# Nanobody substitutions at the surface of a DUF4145 domain-containing protein

The target was a bacterial DUF4145 domain-containing protein: MYEGRPSGGVEFYRLLFESPEFCAELGQVTLASGQLEAELIRLLKRKSPTKAAEGQPLGKLIQLAEKHQALDSNVISCLNELCKQRNYLAHNIYSLFIELIEETRLERSNLLDSDVHTYIERAWQLKENLIHLAEVVRDA

The starting nanobody, numbered sequentially along its chain, was: QVQLQESGGGLVQPGGSLRLSCAASGTPISLLNMGWYRQAPGKERELVASIAFRDGTYYAESVEGRFTISRDNVKNTLYLQMNSLKPEDTAMYYCRDDIFLSWGQGTQVTVSS

All structures and binding outcomes here were predicted, and none was measured in an experiment.

## CDR1 and CDR3 along target residues N74 to Q85

The first variant, P28->V in CDR1, was predicted to be tolerated. Valine lay against target N74 just as proline had, suggesting that either small nonpolar side chain could supply this contact. The starting design remained the incumbent, the best design so far and the parent of the next variant.

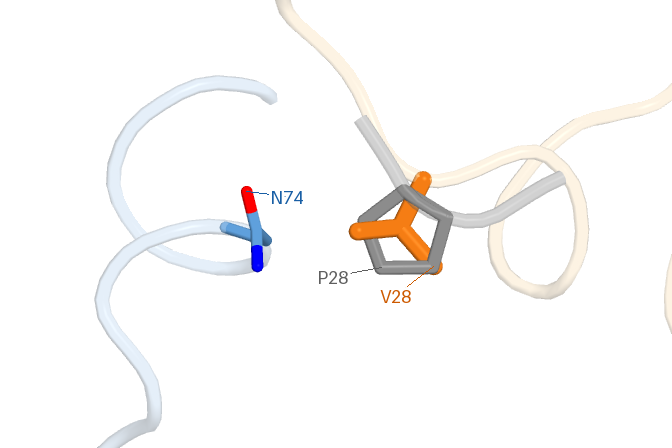
P28->V beside target N74, with the old side chain in gray, the new one in orange and target residues in blue. Each close-up shows one of several predicted models, with close polar atoms joined by dashes; the description keeps to bonds found in a majority of the models.

L31->Y, also in CDR1, ranked far lower. The leucine had nestled against target N74, V75 and C78 while its backbone hydrogen-bonded to target H132. With tyrosine, the nanobody could not be placed reliably on the target, possibly because a large, rigid ring did not fit where the branched leucine sat.

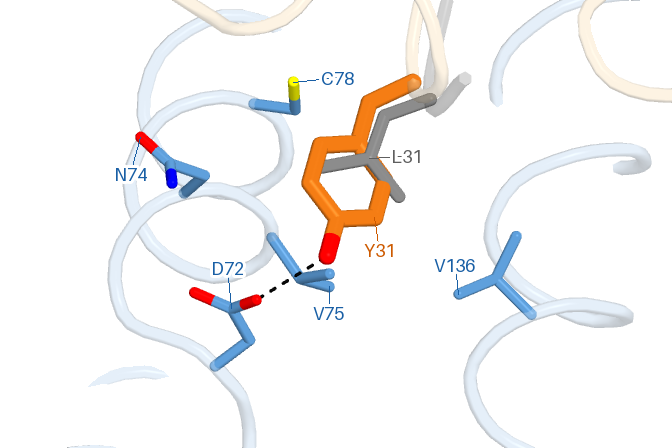
L31->Y with target D72, N74, V75, C78 and V136.

In CDR3, F100->L was predicted to bind much worse. Phenylalanine had covered S77, C78 and E81 on a target helix, whereas leucine reached only C78 and E81. The broad face of the ring probably suited this surface better than a smaller aliphatic group.

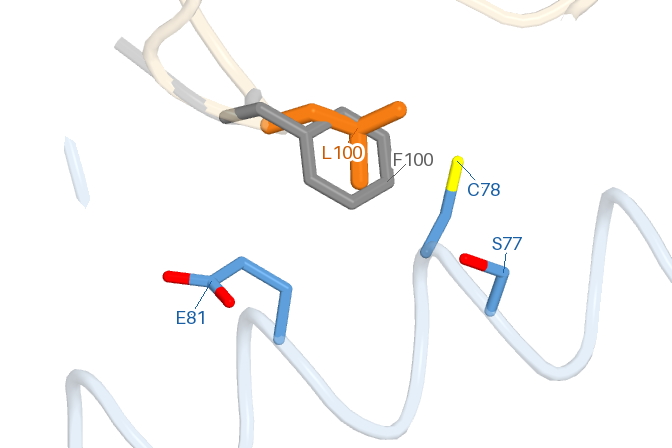
F100->L with target S77, C78 and E81.

L31->A was predicted to be severely damaging, and no dependable binding geometry emerged. Alanine was probably too short to replace the leucine's contacts with target N74, V75 and C78. Together with the tyrosine result, this pointed to a site selective for size and shape.

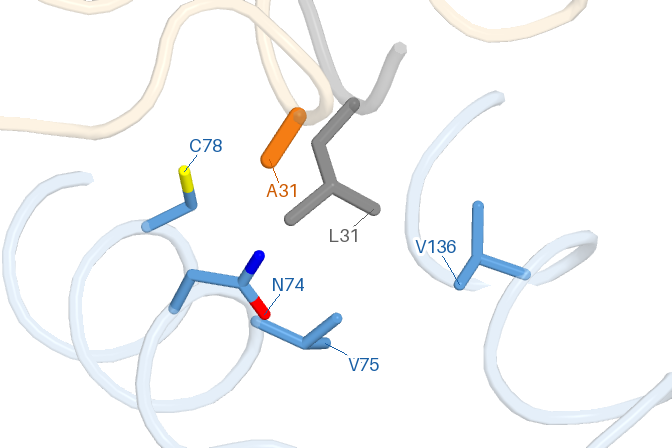
L31->A with target N74, V75, C78 and V136.

P28->Y + L101->P, spanning CDR1 and CDR3, ranked far below the incumbent. Y28 kept the contact with target N74 and added packing and a hydrogen bond to target D72, while binder position 101 went from grazing target Q85 to grazing E81. Elsewhere, binder L31 exchanged target N74 for V136, binder F53 lost target V136, and binder I99 gained target E81. The bulky tyrosine may have shifted CDR1, or the proline may have strained CDR3, but their effects could not be separated.

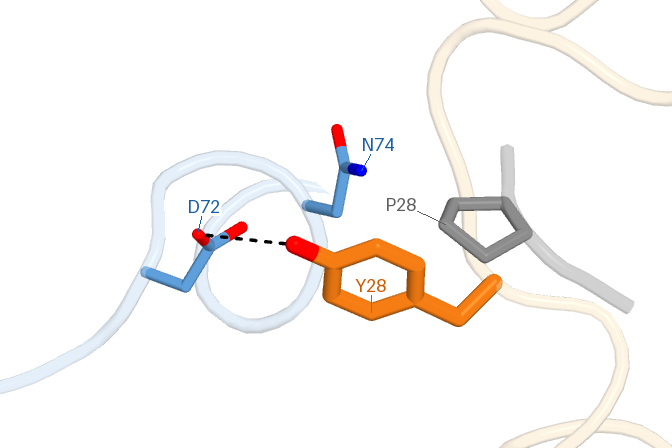
P28->Y with target D72 and N74.

With I99->E in CDR3, the nanobody was predicted to bind far worse. Isoleucine had rested against target C78, L82 and N129, with a backbone hydrogen bond to Q85. The variant gave no trustworthy complex, plausibly because burying a carboxylate in this largely nonpolar site was costly.

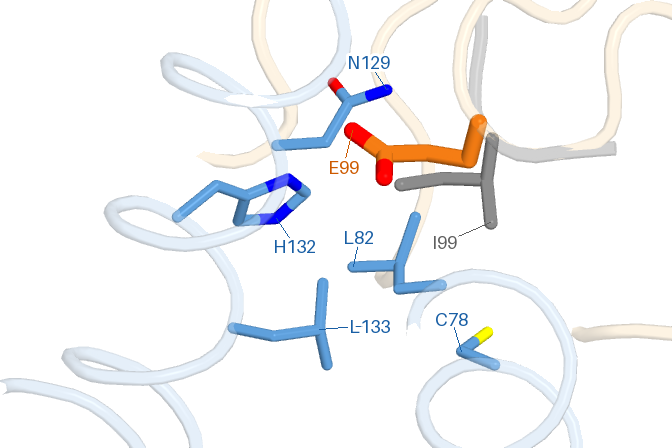
I99->E laid onto the earlier design's pose, with target C78, L82, N129, H132 and L133.

## The three loops and target residues E121 to D139

The CDR2 pair F53->D + R54->G also ranked far lower. Binder F53 had contacted target H132 and V136, and aspartate retained only H132. Binder R54 had formed salt bridges with target E135 and D139, while glycine made no lasting contact. Removing a positive charge and adding a negative one near this acidic patch was a likely cause.

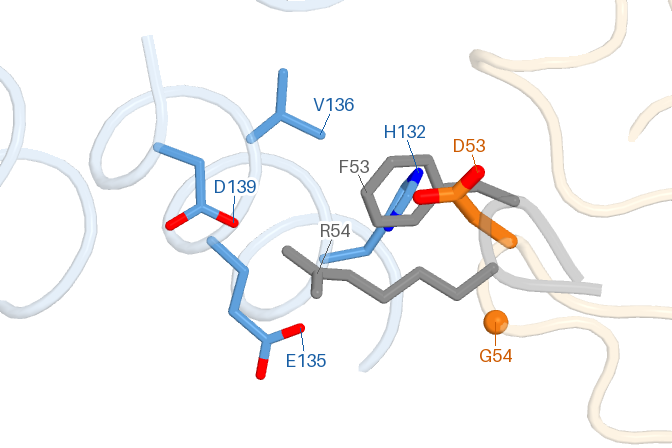
F53->D + R54->G with target H132, E135, V136 and D139.

N33->F + I99->V, in CDR1 and CDR3, was predicted to bind better and became the incumbent. Binder N33 had only brushed target N129 and H132, whereas F33 packed against target W124 and Q125. The shorter V99 kept target C78 and the backbone hydrogen bond to Q85 but gave up L82 and N129. Binder L31 also lost its backbone bond to target H132, and binder F53 its contact with target V136. The new aromatic packing may have outweighed these losses, although neither substitution was tested alone.

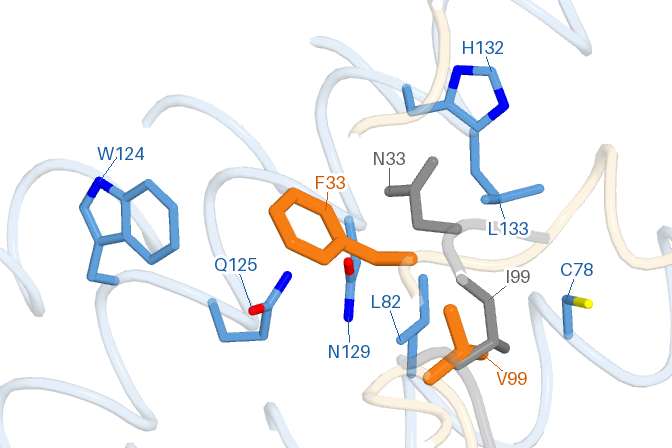
N33->F + I99->V with target C78, L82, W124, Q125, N129, H132 and L133.

On this background, D98->E + F100->N in CDR3 was predicted to be highly damaging. Binder D98 had lain against target Q125 with a backbone hydrogen bond to N129, and binder F100 had covered target S77, C78 and E81. The variant had no reliable docked position. Loss of the ring was a plausible cause, given the earlier leucine result, but the longer acid could have contributed.

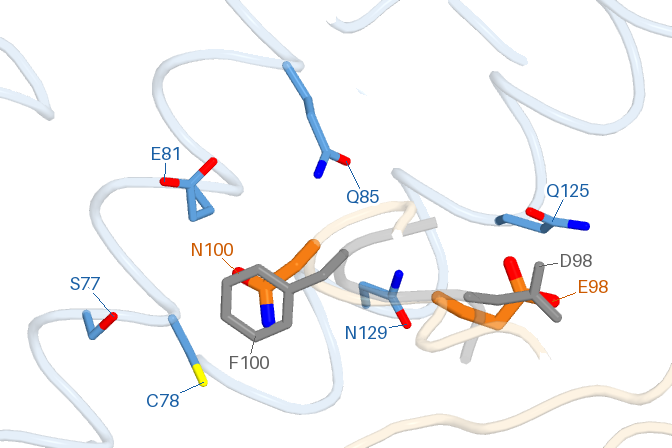
D98->E + F100->N with target S77, C78, E81, Q85, Q125 and N129.

F53->G ranked lower than the incumbent. In this design the CDR2 ring lay across target N129 and H132, and glycine left only a marginal contact with H132. Binder F33 gained packing with target N129, and binder D98 gained hydrogen bonds to target Q85 and Q125, but these apparently did not compensate.

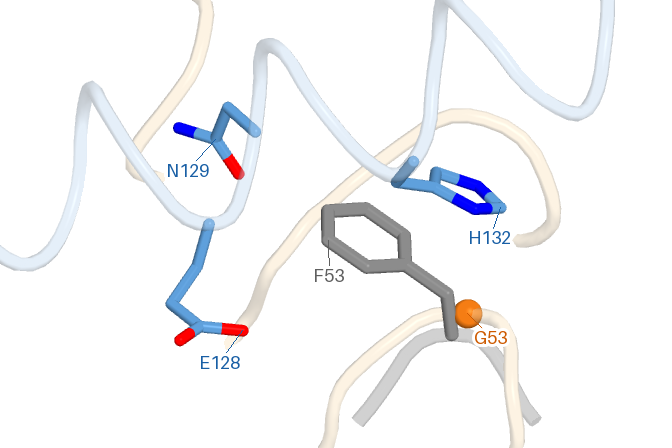
F53->G with target E128, N129 and H132.

Much worse binding was predicted for P28->R + V99->P. Binder P28 had touched target N74, while binder V99 had contacted target C78 and hydrogen-bonded to Q85 through its backbone. The variant's placement was too uncertain to assign contacts. Proline restricts the backbone and lacks an amide hydrogen, so it may have disrupted the bond to Q85, though the arginine could also have been responsible.

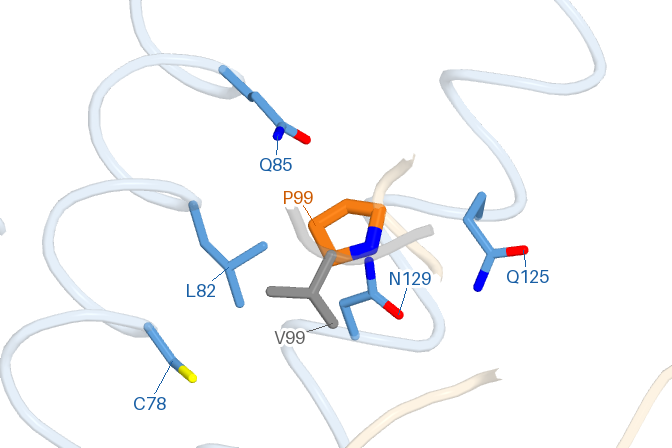
V99->P laid onto the earlier design's pose, with target C78, L82, Q85, Q125 and N129.

R96->W, at the base of CDR3, ranked far lower. Neither side chain made a persistent contact with the target, so the contacts did not explain the result. An indirect effect on the loop's shape was one possibility.

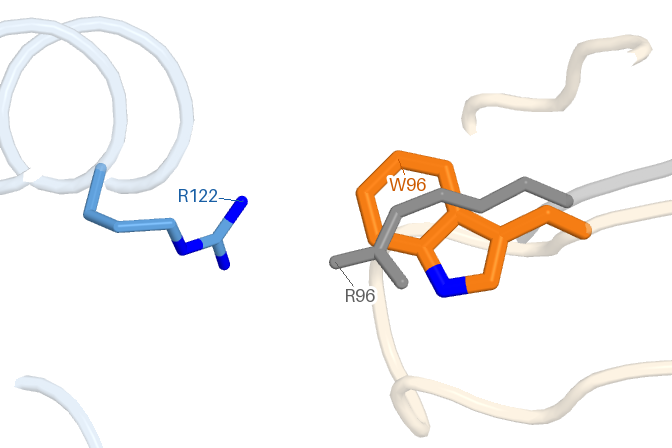
R96->W with target R122.

F33->N + R54->D was predicted to bind worse. Restoring asparagine traded the packing against target W124 and Q125 for a hydrogen bond to N129, and binder F53 lost its own contact with that residue. Binder R54 had paired with target E135, despite lying near the like-charged target R138, whereas D54 engaged neither. Lost aromatic packing and the lost salt bridge could both have contributed.

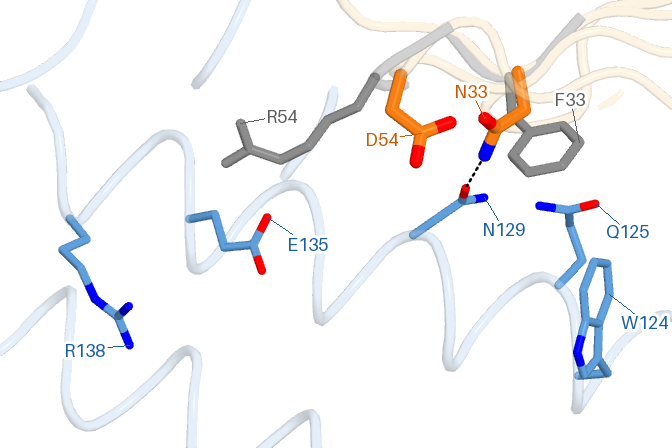
F33->N + R54->D with target W124, Q125, N129, E135 and R138.

F53->L was predicted to be strongly damaging. Leucine kept target H132 but no longer reached N129, while binder F33 picked up target E128. The lost N129 contact echoed the glycine variant, but the contacts did not explain why leucine fared even worse.

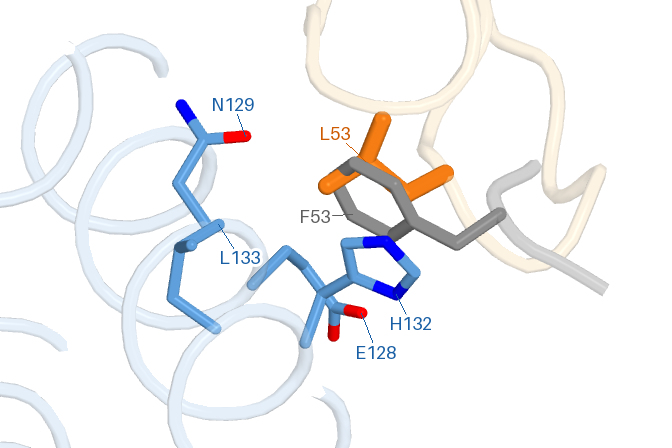
F53->L with target E128, N129, H132 and L133.

D98->S in CDR3 was predicted to be advantageous and joined F33 and V99 in the incumbent. Serine kept the packing against target Q125, hydrogen-bonded to target N129 in place of the earlier backbone bond, and used its backbone to bond to target Q85. Binder F33 gained packing with target E128 and a backbone bond to N129, and binder framework residue Y37 gained a hydrogen bond to target E121. A small, neutral hydroxyl side chain may have let the nanobody settle closer to this glutamate-rich helix than a carboxylate had allowed.

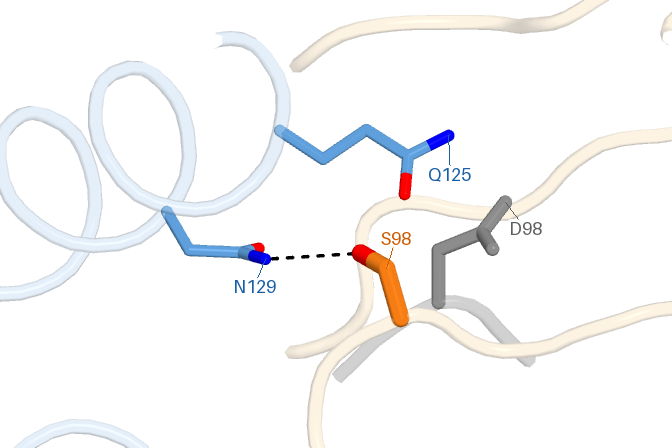
D98->S with target Q125 and N129.

## The loops around target H132 and V136

F53->T + L101->I ranked about level with the incumbent and was not carried forward. By this stage binder F53 packed only against target H132, and threonine preserved that contact while adding a hydrogen bond. Binder I101 merely skimmed target Q85, where leucine had packed, and binder framework residue L47 lost target E121. Small gains and losses may have cancelled.

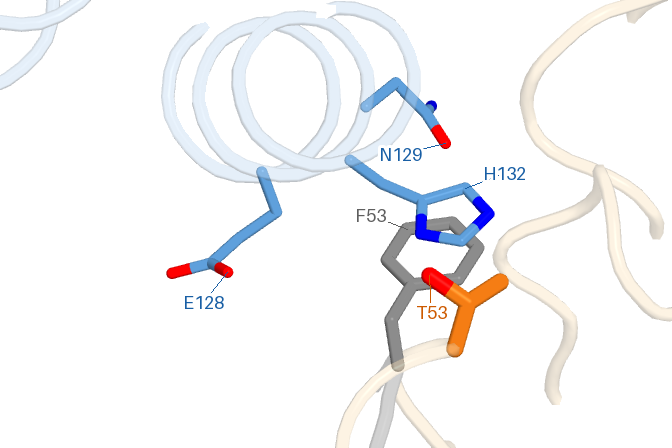
F53->T with target E128, N129 and H132.

F53->G, now made in the presence of S98, ranked higher and became the incumbent. Glycine hardly contacted target H132, and binder F33 lost its backbone bond to target N129. However, the neighboring binder R54 gained a salt bridge with target E128 and packed along I131 and H132, suggesting that removing the ring made room for the arginine. The same substitution had ranked lower when F53 still packed against target N129. After D98->S that contact was already gone, so the ring probably had less to offer.

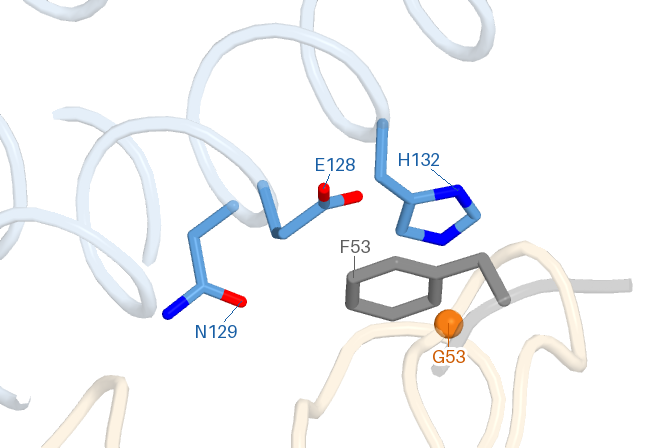
F53->G with target E128, N129 and H132.

L31->A, repeated on this incumbent, was predicted to bind far worse. The leucine now contacted target V136 as well as N74, V75 and C78, and shortening it again left no credible bound arrangement. The gains elsewhere had apparently not reduced the dependence on this side chain.

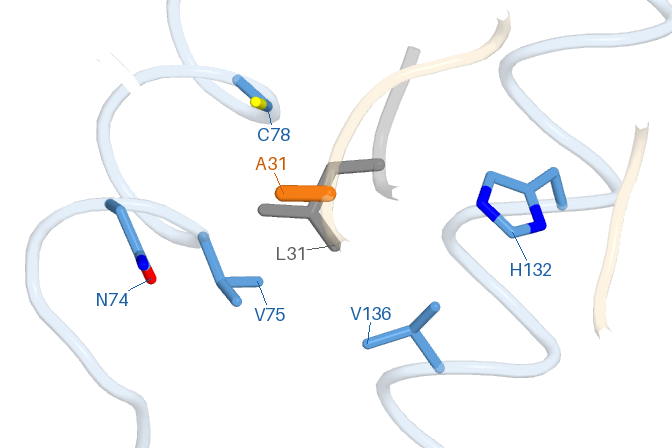
L31->A with target N74, V75, C78, H132 and V136.

## The interface as a whole

The best design carried N33->F + F53->G + D98->S + I99->V. It ranked far higher than the starting nanobody, and its interface was predicted with confidence.

Its sequence was: QVQLQESGGGLVQPGGSLRLSCAASGTPISLLFMGWYRQAPGKERELVASIAGRDGTYYAESVEGRFTISRDNVKNTLYLQMNSLKPEDTAMYYCRDSVFLSWGQGTQVTVSS

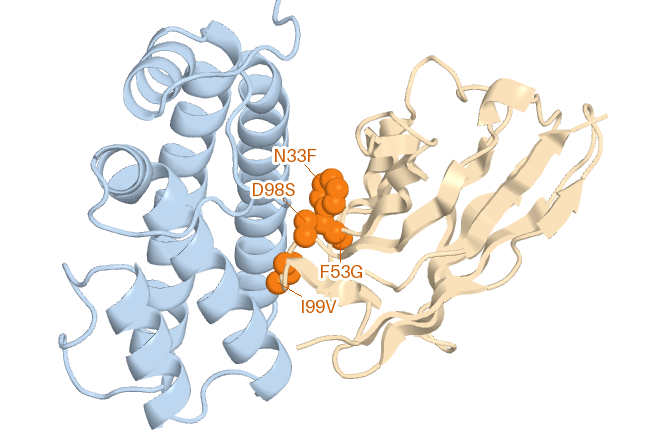
The whole final complex, with the target in pale blue, the binder in pale orange and side chains that differ from the start as orange spheres.

The predictions favored closely fitted hydrophobic side chains around target C78: leucine at binder position 31, valine or isoleucine at 99, and phenylalanine at 100. Along target W124 to N129, they favored a small, neutral serine at binder position 98 and phenylalanine at 33, although the latter was never tested alone. Arginine at binder position 54 complemented the acidic surface around target E128 and E135, while glycine at binder position 53 helped only once S98 was present. The binder's framework extended the interface, with Y37 and L47 against target E121 and W103 hydrogen-bonded to target E107.

The predictions disfavored a much larger or smaller residue at binder position 31, an acid at 99, loss of the ring at 100 and tryptophan at 96. Paired substitutions that removed binder R54 or put proline into CDR3 also ranked lower.